# Mutating a minibinder against a Sphingomonadales ubiquinol-cytochrome c chaperone domain

The binder covers a mostly helical surface of the target, a ubiquinol-cytochrome c chaperone domain-containing protein from Sphingomonadales. That surface mixes aliphatic side chains and glycines with acidic residues and arginines.

Target sequence: MLKWLQRRNAGTDGEARAAELYDEIVAVARRPDWYVEGGVPDSIDGRFDMVVLSLSLLLFRLEQDAEDARARALSSLLVERFAADMDGSFREIGIGDMVIGKHMGRAMQALGGRLGSYREALAADADPALLGAALARNVMRVEDAAPDWLTARVREEWARCTARPLSEILG

Starting binder, 79 residues: MRMYSWNLEVAFERFDERRKESLRAARTALGVLFLEVGKAMPNLPKEKQEKLKKIMDDYVANPNDPEKTARDLKRVLSS

Here is the predicted structure of the unmutated complex.
């Protein structure tokens, strides 16, 4: 059996599953109720912010199984697909090759902090106000009161993610 | 060594694979490296934090060489 055939099949299986999960992440982010009832701007920025949030939830679910190498690999593949999606979006709006590197680098540096805020807010012992504050700041782009409807719906989605056994996520 | 980030070692391995595909793939994989370095940053000595931030900022200012950037990040993290 040829090495390149084995590598291609293994990579195809993992990449195919990451693609399926990424489609789920995007589908969750595209649900209209985030924008209609949740107050998230129905704009390029608001849609991007919801993809980041939806991605974050699955990434945090995978962190619960960080000792499993397959969970770590899948987590890396999902972030790669997100980054590739960002690159394509920049190109579609006309950002050139020299400028894309600047935008990508700056954005990915900033996302580390955002993920940290969401992780802290979703911890079991977290101050219950933290999630609403993070959502107001990062997806509603305001500084005032916590968005009760949005916060409750995100907690519901997080509960759905935590209920998924790793075997189902891996496929 | 996996002391700096949950996925940092995997991200470097993926960069090494993706850079062989295209410059575009290398840039995308470098973005993943930037995220993982940022997640690891608070747990590093301040000297390393400063060096890593400068490497990333220099790339952002002149994004011409993702391979050199990845090498420089790895050197600091492994030192």
């Amino acid at each position: 059996m040829l090495k390149w055939l084995q590598r291609r099949n293994a990579g195809t299986d993992g990449e195919a599953r990451a693609a399926e999960l990424y489609d789920e992440i995007v589908a969750v982010a595209r649900r209209p109720d985030w924008y209609v009832e949740g107050g998230v701007p129905d704009s390029i920025d608001g849609r991007f912010d919801m993809v980041v949030l939806s991605l974050s939830l699955l990434l945090f679910r995978l962190e619960q199984d960080a000792e499993d190498a397959r969970a770590r690999a899948l987590s890396s593949l999902l972030v790669e697909r997100f980054a590739a999606d960002m690159d394509g979006s920049f190109r579609e709006i006309g950002i050139g090759d020299m400028v894309i590197g600047k935008h990508m680098g700056r954005a990915m540096q900033a996302l580390g902090g955002r993920l940290g805020s969401y992780r802290e807010a979703l911890a079991a012992d977290a101050d219950p106000a933290l999630l609403g504050a993070a959502l107001a700041r990062n997806v509603m782009r305001v500084e005032d009161a916590a968005p009760d409807w949005l916060t409750a719906r995100v907690r519901e989605e997080w509960a759905r993610c935590t209920a998924r056994p790793l075997s189902e996520i891996l496929g | 060594m996996r002391m700096y980030s949950w996925n940092l070692e995997v991200a470097f391995e993926r960069f090494d694979e993706r850079r062989k595909e295209s410059l575009r793939a290398a840039r995308t994989a470098l973005g993943v490296l930037f995220l993982e370095v940022g997640k690891a940053m608070p747990n590093l000595p301040k000297e390393k934090q400063e060096k890593l931030k400068k490497i990333m900022d220099d790339y952002v200012a002149n994004p011409n060489d993702p391979e050199k950037t990845a090498r420089d990040l790895k050197r600091v993290l492994s030192s």

At the start, the binder's first helix runs past target Arg72, Ser75 and Glu80. Its second helix lies across target Val79, Ala83 and Met108, while its third helix and the following loop meet the stretch from target Gly101 to Gln109.

All structures and binding effects here are computed, and none is measured. Each step mutates the incumbent, meaning the best design so far, and is judged against it.

## Step 1: Arg18Glu

Arg18Glu is predicted to diminish binding sharply. In the binder's first helix, Arg18 forms a salt bridge with target Glu80, whereas the glutamate finds no lasting partner. Reversing the charge both removes an attraction and brings an acid toward an acid, which probably explains the loss. The starting design remains the incumbent.

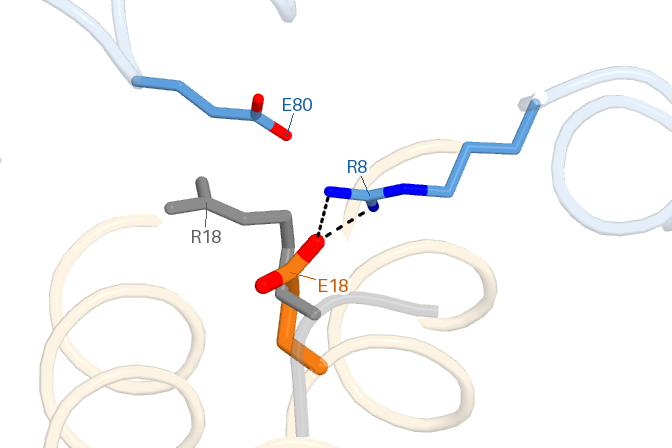
Binder Arg18Glu near target Arg8 and Glu80, with the old side chain in gray, the new one in orange and target residues in blue. Each close-up shows one of several predicted models, with close polar atoms joined by dashes; a bond that most other predictions lack is treated as absent in the text.

## Step 2: Arg24Ala/Leu35Glu

With Arg24Ala/Leu35Glu, the design is far less likely to bind, by the model. Both positions lie in the binder's second helix, where Arg24 pairs with target Asp87 and Leu35 rests against target Val79 and Met108. The mutant cannot be placed reliably, so there are no new contacts to read. Burying a carboxylate among nonpolar groups is usually costly, but this step alone cannot divide the blame. Both mutations are dropped.

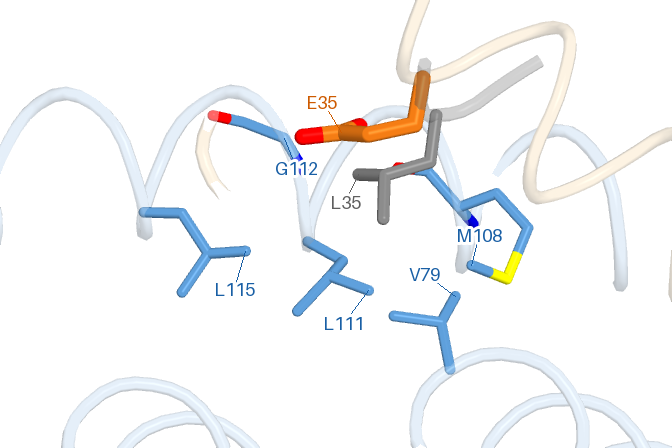
Binder Leu35Glu with target Val79, Met108, Leu111, Gly112 and Leu115.

## Step 3: Pro63Arg

A large drop in predicted binding follows Pro63Arg. The proline, in the loop after the binder's third helix, sits against target Gly101, while the arginine makes no consistent contact. Binder Met56 also loses target Gln109, although binder Arg27 gains Asp87 and Gly101 on the target. Proline restricts the backbone, so it may hold this end of the binder in a shape that fits. The incumbent keeps Pro63.

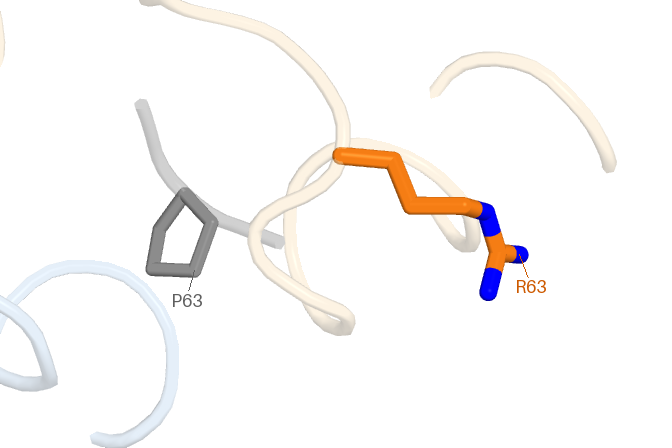
Binder Pro63Arg, with the old binder overlaid on the new pose and no target residue near enough to draw.

## Step 4: Asn7Ile

Asn7Ile is predicted to boost binding. It gives up a hydrogen bond from the binder's first helix to target Ser75, and the isoleucine only grazes Ser75 and Arg72. Nearby, binder Trp6 gains contact with target Glu67, and binder Val10 with target Arg72.

The benefit may therefore come from how the whole helix settles. Isoleucine suits a helix better than asparagine does, and an exposed hydrogen bond is often worth little because water competes for it. Ile7 joins the incumbent.

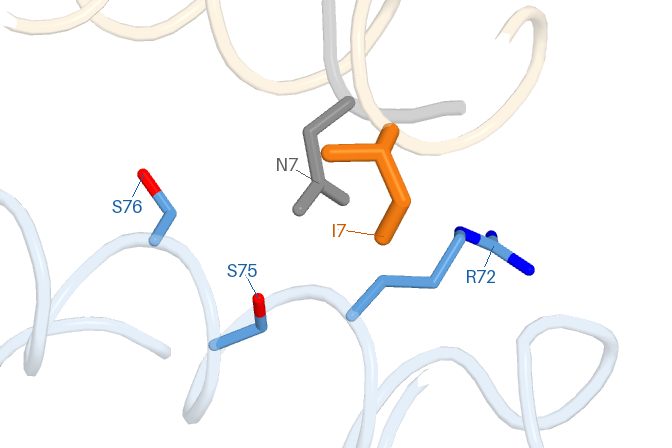
Binder Asn7Ile beside target Arg72, Ser75 and Ser76.

## Step 5: Thr28Ile/Leu35Phe

The Thr28Ile/Leu35Phe design is more likely to bind, by the model. In the binder's second helix, Thr28 touches target Ala83, and isoleucine extends that contact to Ala84 and Asp87. Phe35 keeps the leucine's partners, target Val79 and Met108, and also reaches Leu59, Leu111, Gly112 and Leu115.

Both mutations plausibly bury more nonpolar surface, with the ring filling a hydrophobic pocket and the isoleucine covering a shallow alanine patch. Neither can be credited separately, and both are carried forward.

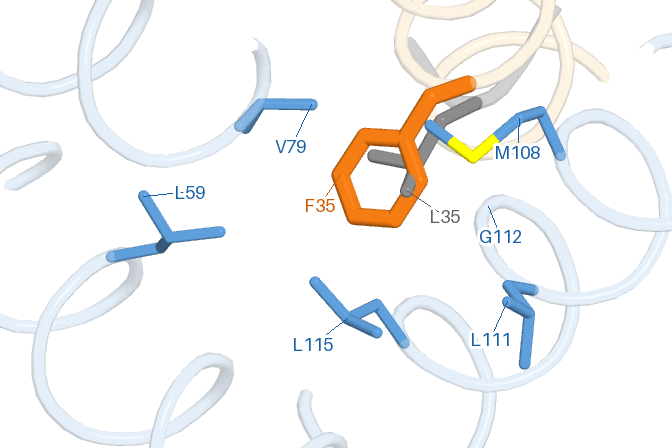
Binder Leu35Phe among target Leu59, Val79, Met108, Leu111, Gly112 and Leu115.

## Step 6: Arg24Glu

Arg24Glu leaves predicted binding about the same. Binder Arg24 has a salt bridge with target Asp87, but also lies against the positively charged target Arg91. Glutamate loses both interactions and sits near the like charge of Asp87. With opposite charges side by side on the target, arginine's attraction and repulsion may roughly cancel, leaving little to lose. The incumbent is unchanged.

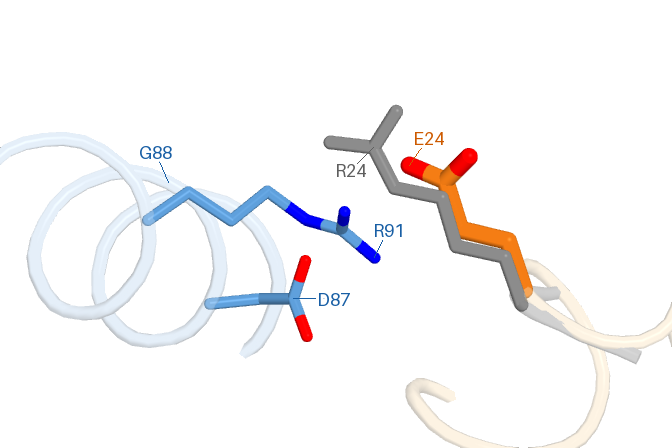
Binder Arg24Glu near target Asp87, Gly88 and Arg91.

## Step 7: Met56Tyr

Met56Tyr is predicted to diminish binding substantially. Methionine, in the binder's third helix, leans on target Gln109. Tyrosine keeps that contact, reaches target Gly105, and forms hydrogen bonds to Gln109 and the Gly105 backbone, while binder Val60 loses its contact with Gly105.

The added bonds look attractive and do not explain the result. Possibly the rigid ring props the helices apart where a flexible methionine lets them close. Met56 stays.

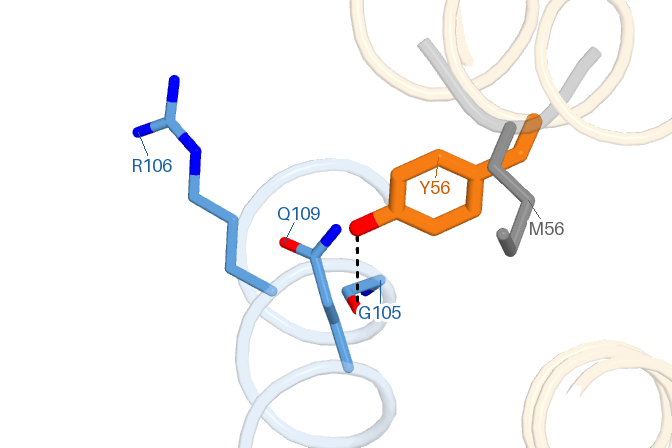
Binder Met56Tyr beside target Gly105, Arg106 and Gln109.

## Step 8: Phe35Gln

Phe35Gln makes the design much less likely to bind, by the model. Glutamine still reaches target Val79, Met108, Leu111 and Leu115, but loses Leu59 and Gly112. Binder Trp6 and Arg14 also lose packing against target Glu67 and Glu80, respectively. The likely problem is that an amide sheds its water to enter a pocket offering little hydrogen bonding in return. The mutation is discarded.

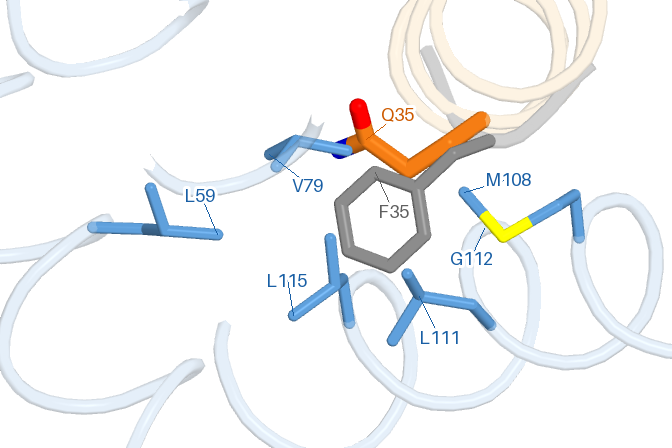
Binder Phe35Gln among target Leu59, Val79, Met108, Leu111, Gly112 and Leu115.

## Step 9: Trp6Gly

Predicted binding gets a boost from Trp6Gly. Tryptophan, early in the binder's first helix, lies against target Ala66, Glu67 and Arg72, whereas glycine merely brushes Arg72. Farther away, binder Arg27 gains a salt bridge with target Asp87 and contact with Ile100, though it also approaches the like charge of Arg91.

Removing the bulky ring may let the binder seat differently, but the local contacts give no clear reason for the gain. The incumbent now carries Trp6Gly/Asn7Ile/Thr28Ile/Leu35Phe.

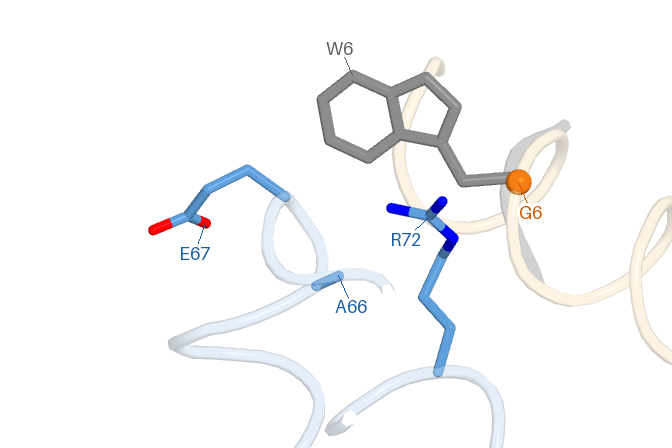
Binder Trp6Gly near target Ala66, Glu67 and Arg72.

## Step 10: Phe35Gln

In the Gly6 background, Phe35Gln is predicted to diminish binding severely. The glutamine again misses target Leu59 and Gly112, and binder Lys39 and Val60 lose target Gly112 and Arg106, respectively. The same result in two backgrounds strengthens the inference that this pocket needs a nonpolar occupant. Phe35 is retained.

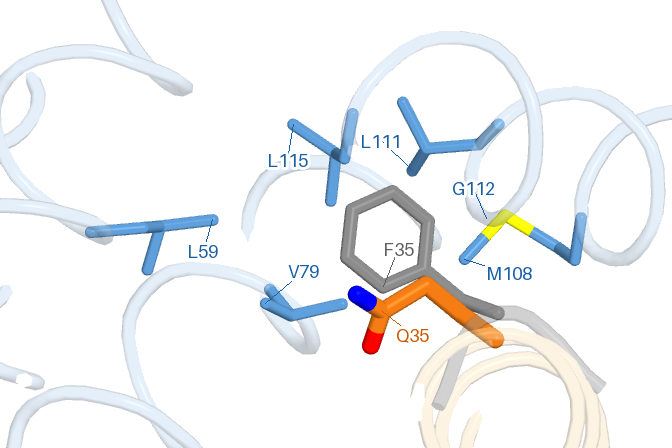
Binder Phe35Gln in the Gly6 background, with target Leu59, Val79, Met108, Leu111, Gly112 and Leu115.

## Step 11: Val10Phe

With Val10Phe, the design is about as likely to bind as the incumbent, by the model. Valine in the binder's first helix touches target Arg72, while the ring lies over Ala73, Ser76 and Leu77 instead. Binder Arg27 loses its contacts with target Asp87 and Ile100. This looks like an exchange of contacts with no net profit, and Val10 stays.

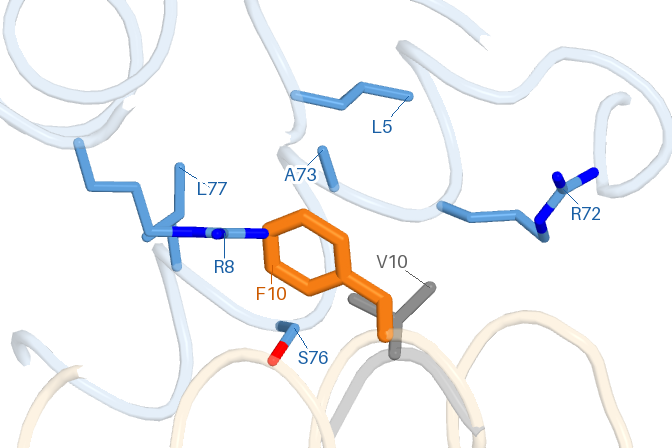
Binder Val10Phe near target Arg72, Ala73, Ser76 and Leu77.

## Step 12: Val32Ile

Val32Ile is predicted to diminish binding greatly. Valine, midway along the binder's second helix, fits against target Val79 and Glu80, and isoleucine keeps these while adding Ala83. However, binder Arg14 loses its packing against target Glu80, and binder Arg27 its salt bridge with target Asp87. The site may already be full, so that even an extra methylene shifts the neighboring helices. The incumbent keeps valine.

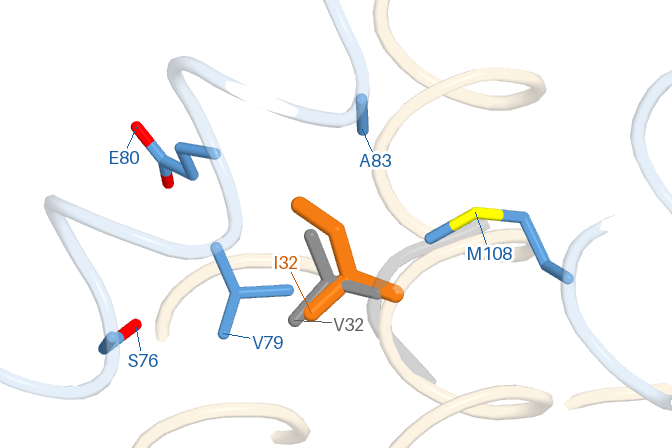
Binder Val32Ile beside target Ser76, Val79, Glu80, Ala83 and Met108.

## Step 13: Met3Tyr

Met3Tyr has no appreciable effect on predicted binding. Near the binder's N-terminus, methionine has no persistent partner, while tyrosine reaches target Glu63. Such an exposed, peripheral contact probably buries too little to matter, and the mutation is not adopted.

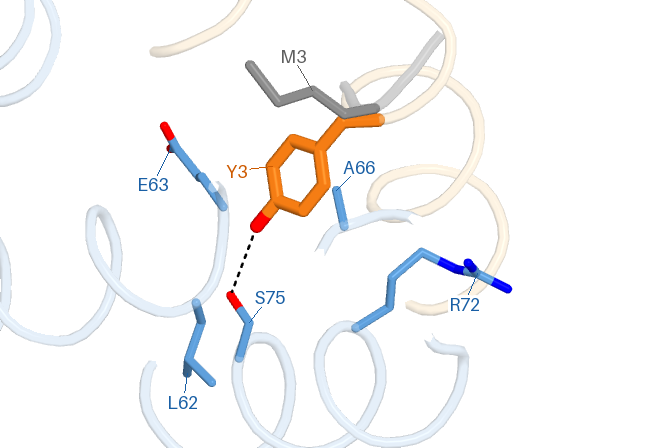
Binder Met3Tyr near target Leu62, Glu63, Ala66, Arg72 and Ser75.

## Step 14: Arg24Ala

On its own, Arg24Ala leaves the design roughly as likely to bind, by the model. Alanine gives up the salt bridge with target Asp87 and the contact with Arg91, and binder Arg27 loses a salt bridge to target Asp97.

Since glutamate is tolerated here too, the Arg24 bridge appears dispensable. That points to Leu35Glu as the main cause of the loss in step 2, although the background differs. The incumbent is unchanged.

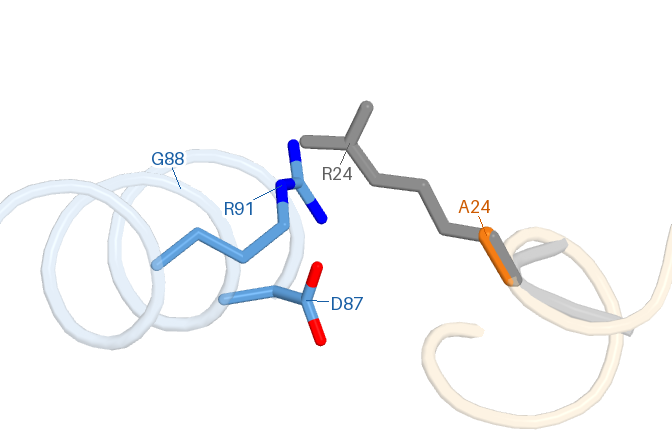
Binder Arg24Ala near target Asp87, Gly88 and Arg91.

## Step 15: Met3Tyr/Glu36Tyr

Predicted binding holds level with Met3Tyr/Glu36Tyr. Binder Tyr3 touches target Glu63 and Ala66, where methionine has no regular contact. In the binder's second helix, Glu36 only skims target Val79, whereas Tyr36 rests on it and hydrogen-bonds to the backbone of target Ser75. Binder Arg27 meanwhile lets go of target Asp87 and Ile100. The gains may be small or offset, and neither tyrosine is kept.

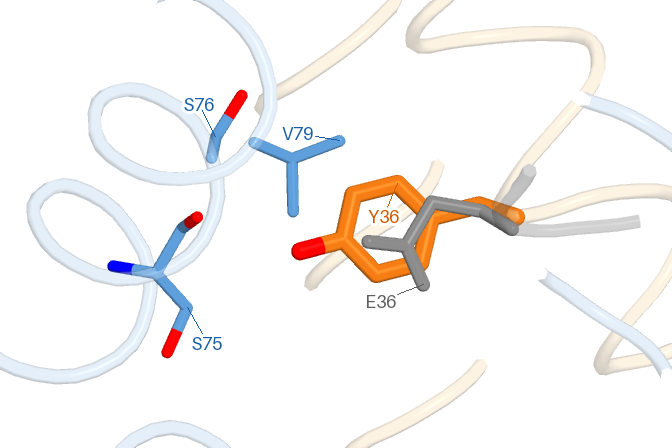
Binder Glu36Tyr beside target Ser75, Ser76 and Val79.

## Step 16: Asn43Tyr

Asn43Tyr is predicted neither to boost nor to diminish binding noticeably. Asparagine, at the end of the binder's second helix, makes no sustained contact, and tyrosine just reaches target Arg119. An aromatic ring can stack against arginine, but this one seems too distant to profit. Asn43 remains.

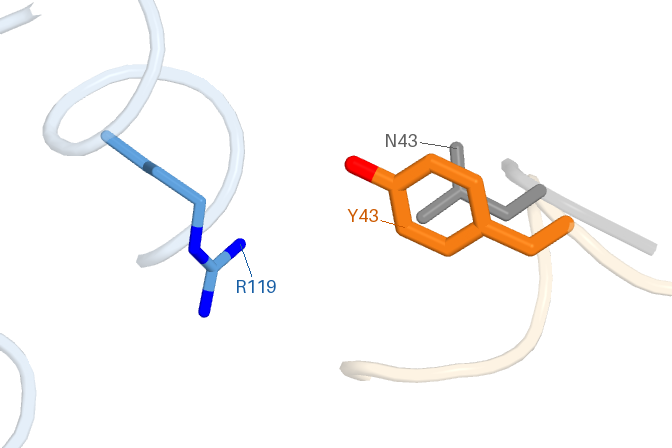
Binder Asn43Tyr near target Arg119.

## Step 17: Val10Phe/Asn43Tyr

Combining the mutations as Val10Phe/Asn43Tyr leaves the modelled likelihood of binding much the same. Binder Phe10 again trades target Arg72 for Ala73, Ser76 and Leu77, and binder Tyr43 again makes only glancing contact with target Arg119. Each is neutral alone, and they show no sign of cooperating. The incumbent stands.

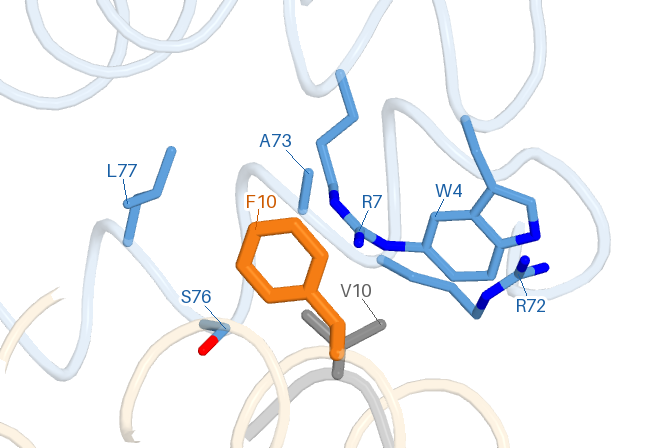
Binder Val10Phe in the double mutant, near target Arg72, Ala73, Ser76 and Leu77.

## Step 18: Lys53Gln

Lys53Gln makes little difference to predicted binding. In the binder's third helix, lysine lies at the fringe of target Gln109, and glutamine forms a hydrogen bond with it. Binder Phe34 loses contact with target Met108. The new bond probably does little more than replace bonds to water, and the mutation is not carried forward.

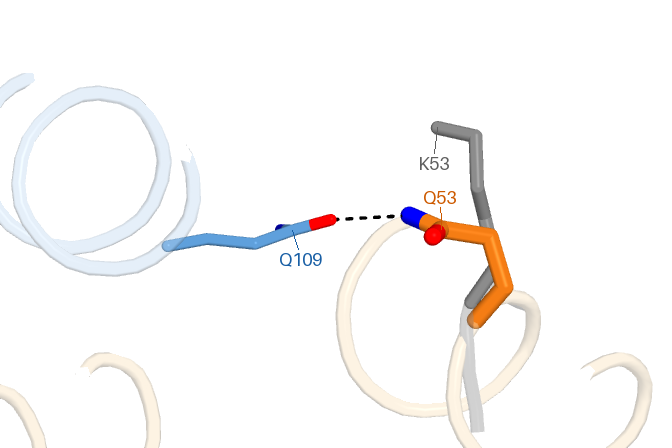
Binder Lys53Gln beside target Gln109.

## The resulting design

The best design overall is the step 9 incumbent, Trp6Gly/Asn7Ile/Thr28Ile/Leu35Phe. It is far more likely to bind than the starting design, by the model, and its interface is predicted with confidence.

Final sequence: MRMYSGILEVAFERFDERRKESLRAARIALGVLFFEVGKAMPNLPKEKQEKLKKIMDDYVANPNDPEKTARDLKRVLSS

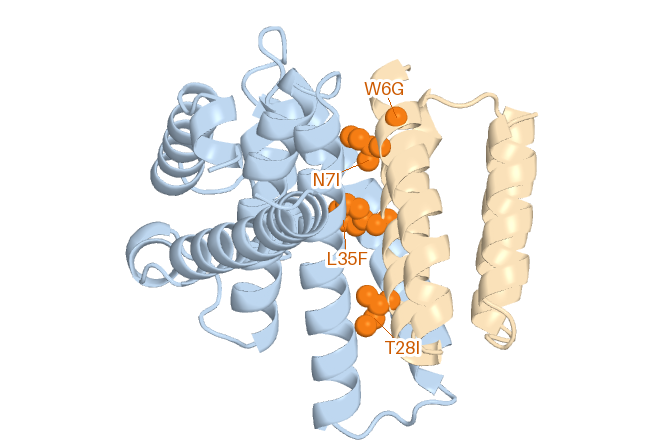
The whole final complex, with the target in pale blue, the binder in pale orange and the side chains that differ from the start as orange spheres.

## What this target wants from a binder

The predictions favor a hydrophobic anchor at binder position 35, where phenylalanine fills the pocket formed by target Leu59, Val79, Met108, Leu111, Gly112 and Leu115. Isoleucine at binder position 28, over target Ala83 and Ala84, improves the prediction together with it. Around them, the model prefers Val32 against target Val79 and Glu80, a flexible Met56 against target Gln109, and Pro63 against target Gly101.

Among the charges, the predictions favor arginine at binder position 18, facing target Glu80, which binder Arg14 also engages. Binder position 24, facing both Asp87 and Arg91 on the target, tolerates positive, negative or neutral side chains. In the binder's first helix, glycine at 6 and isoleucine at 7 are preferred to the original tryptophan and asparagine.

The predictions argue against a polar or charged group at binder position 35, an acid at 18, extra bulk at 32 or 56, and arginine in place of Pro63. Aromatic rings at binder positions 3, 10, 36 and 43, or an added hydrogen bond from 53, bring no expected gain.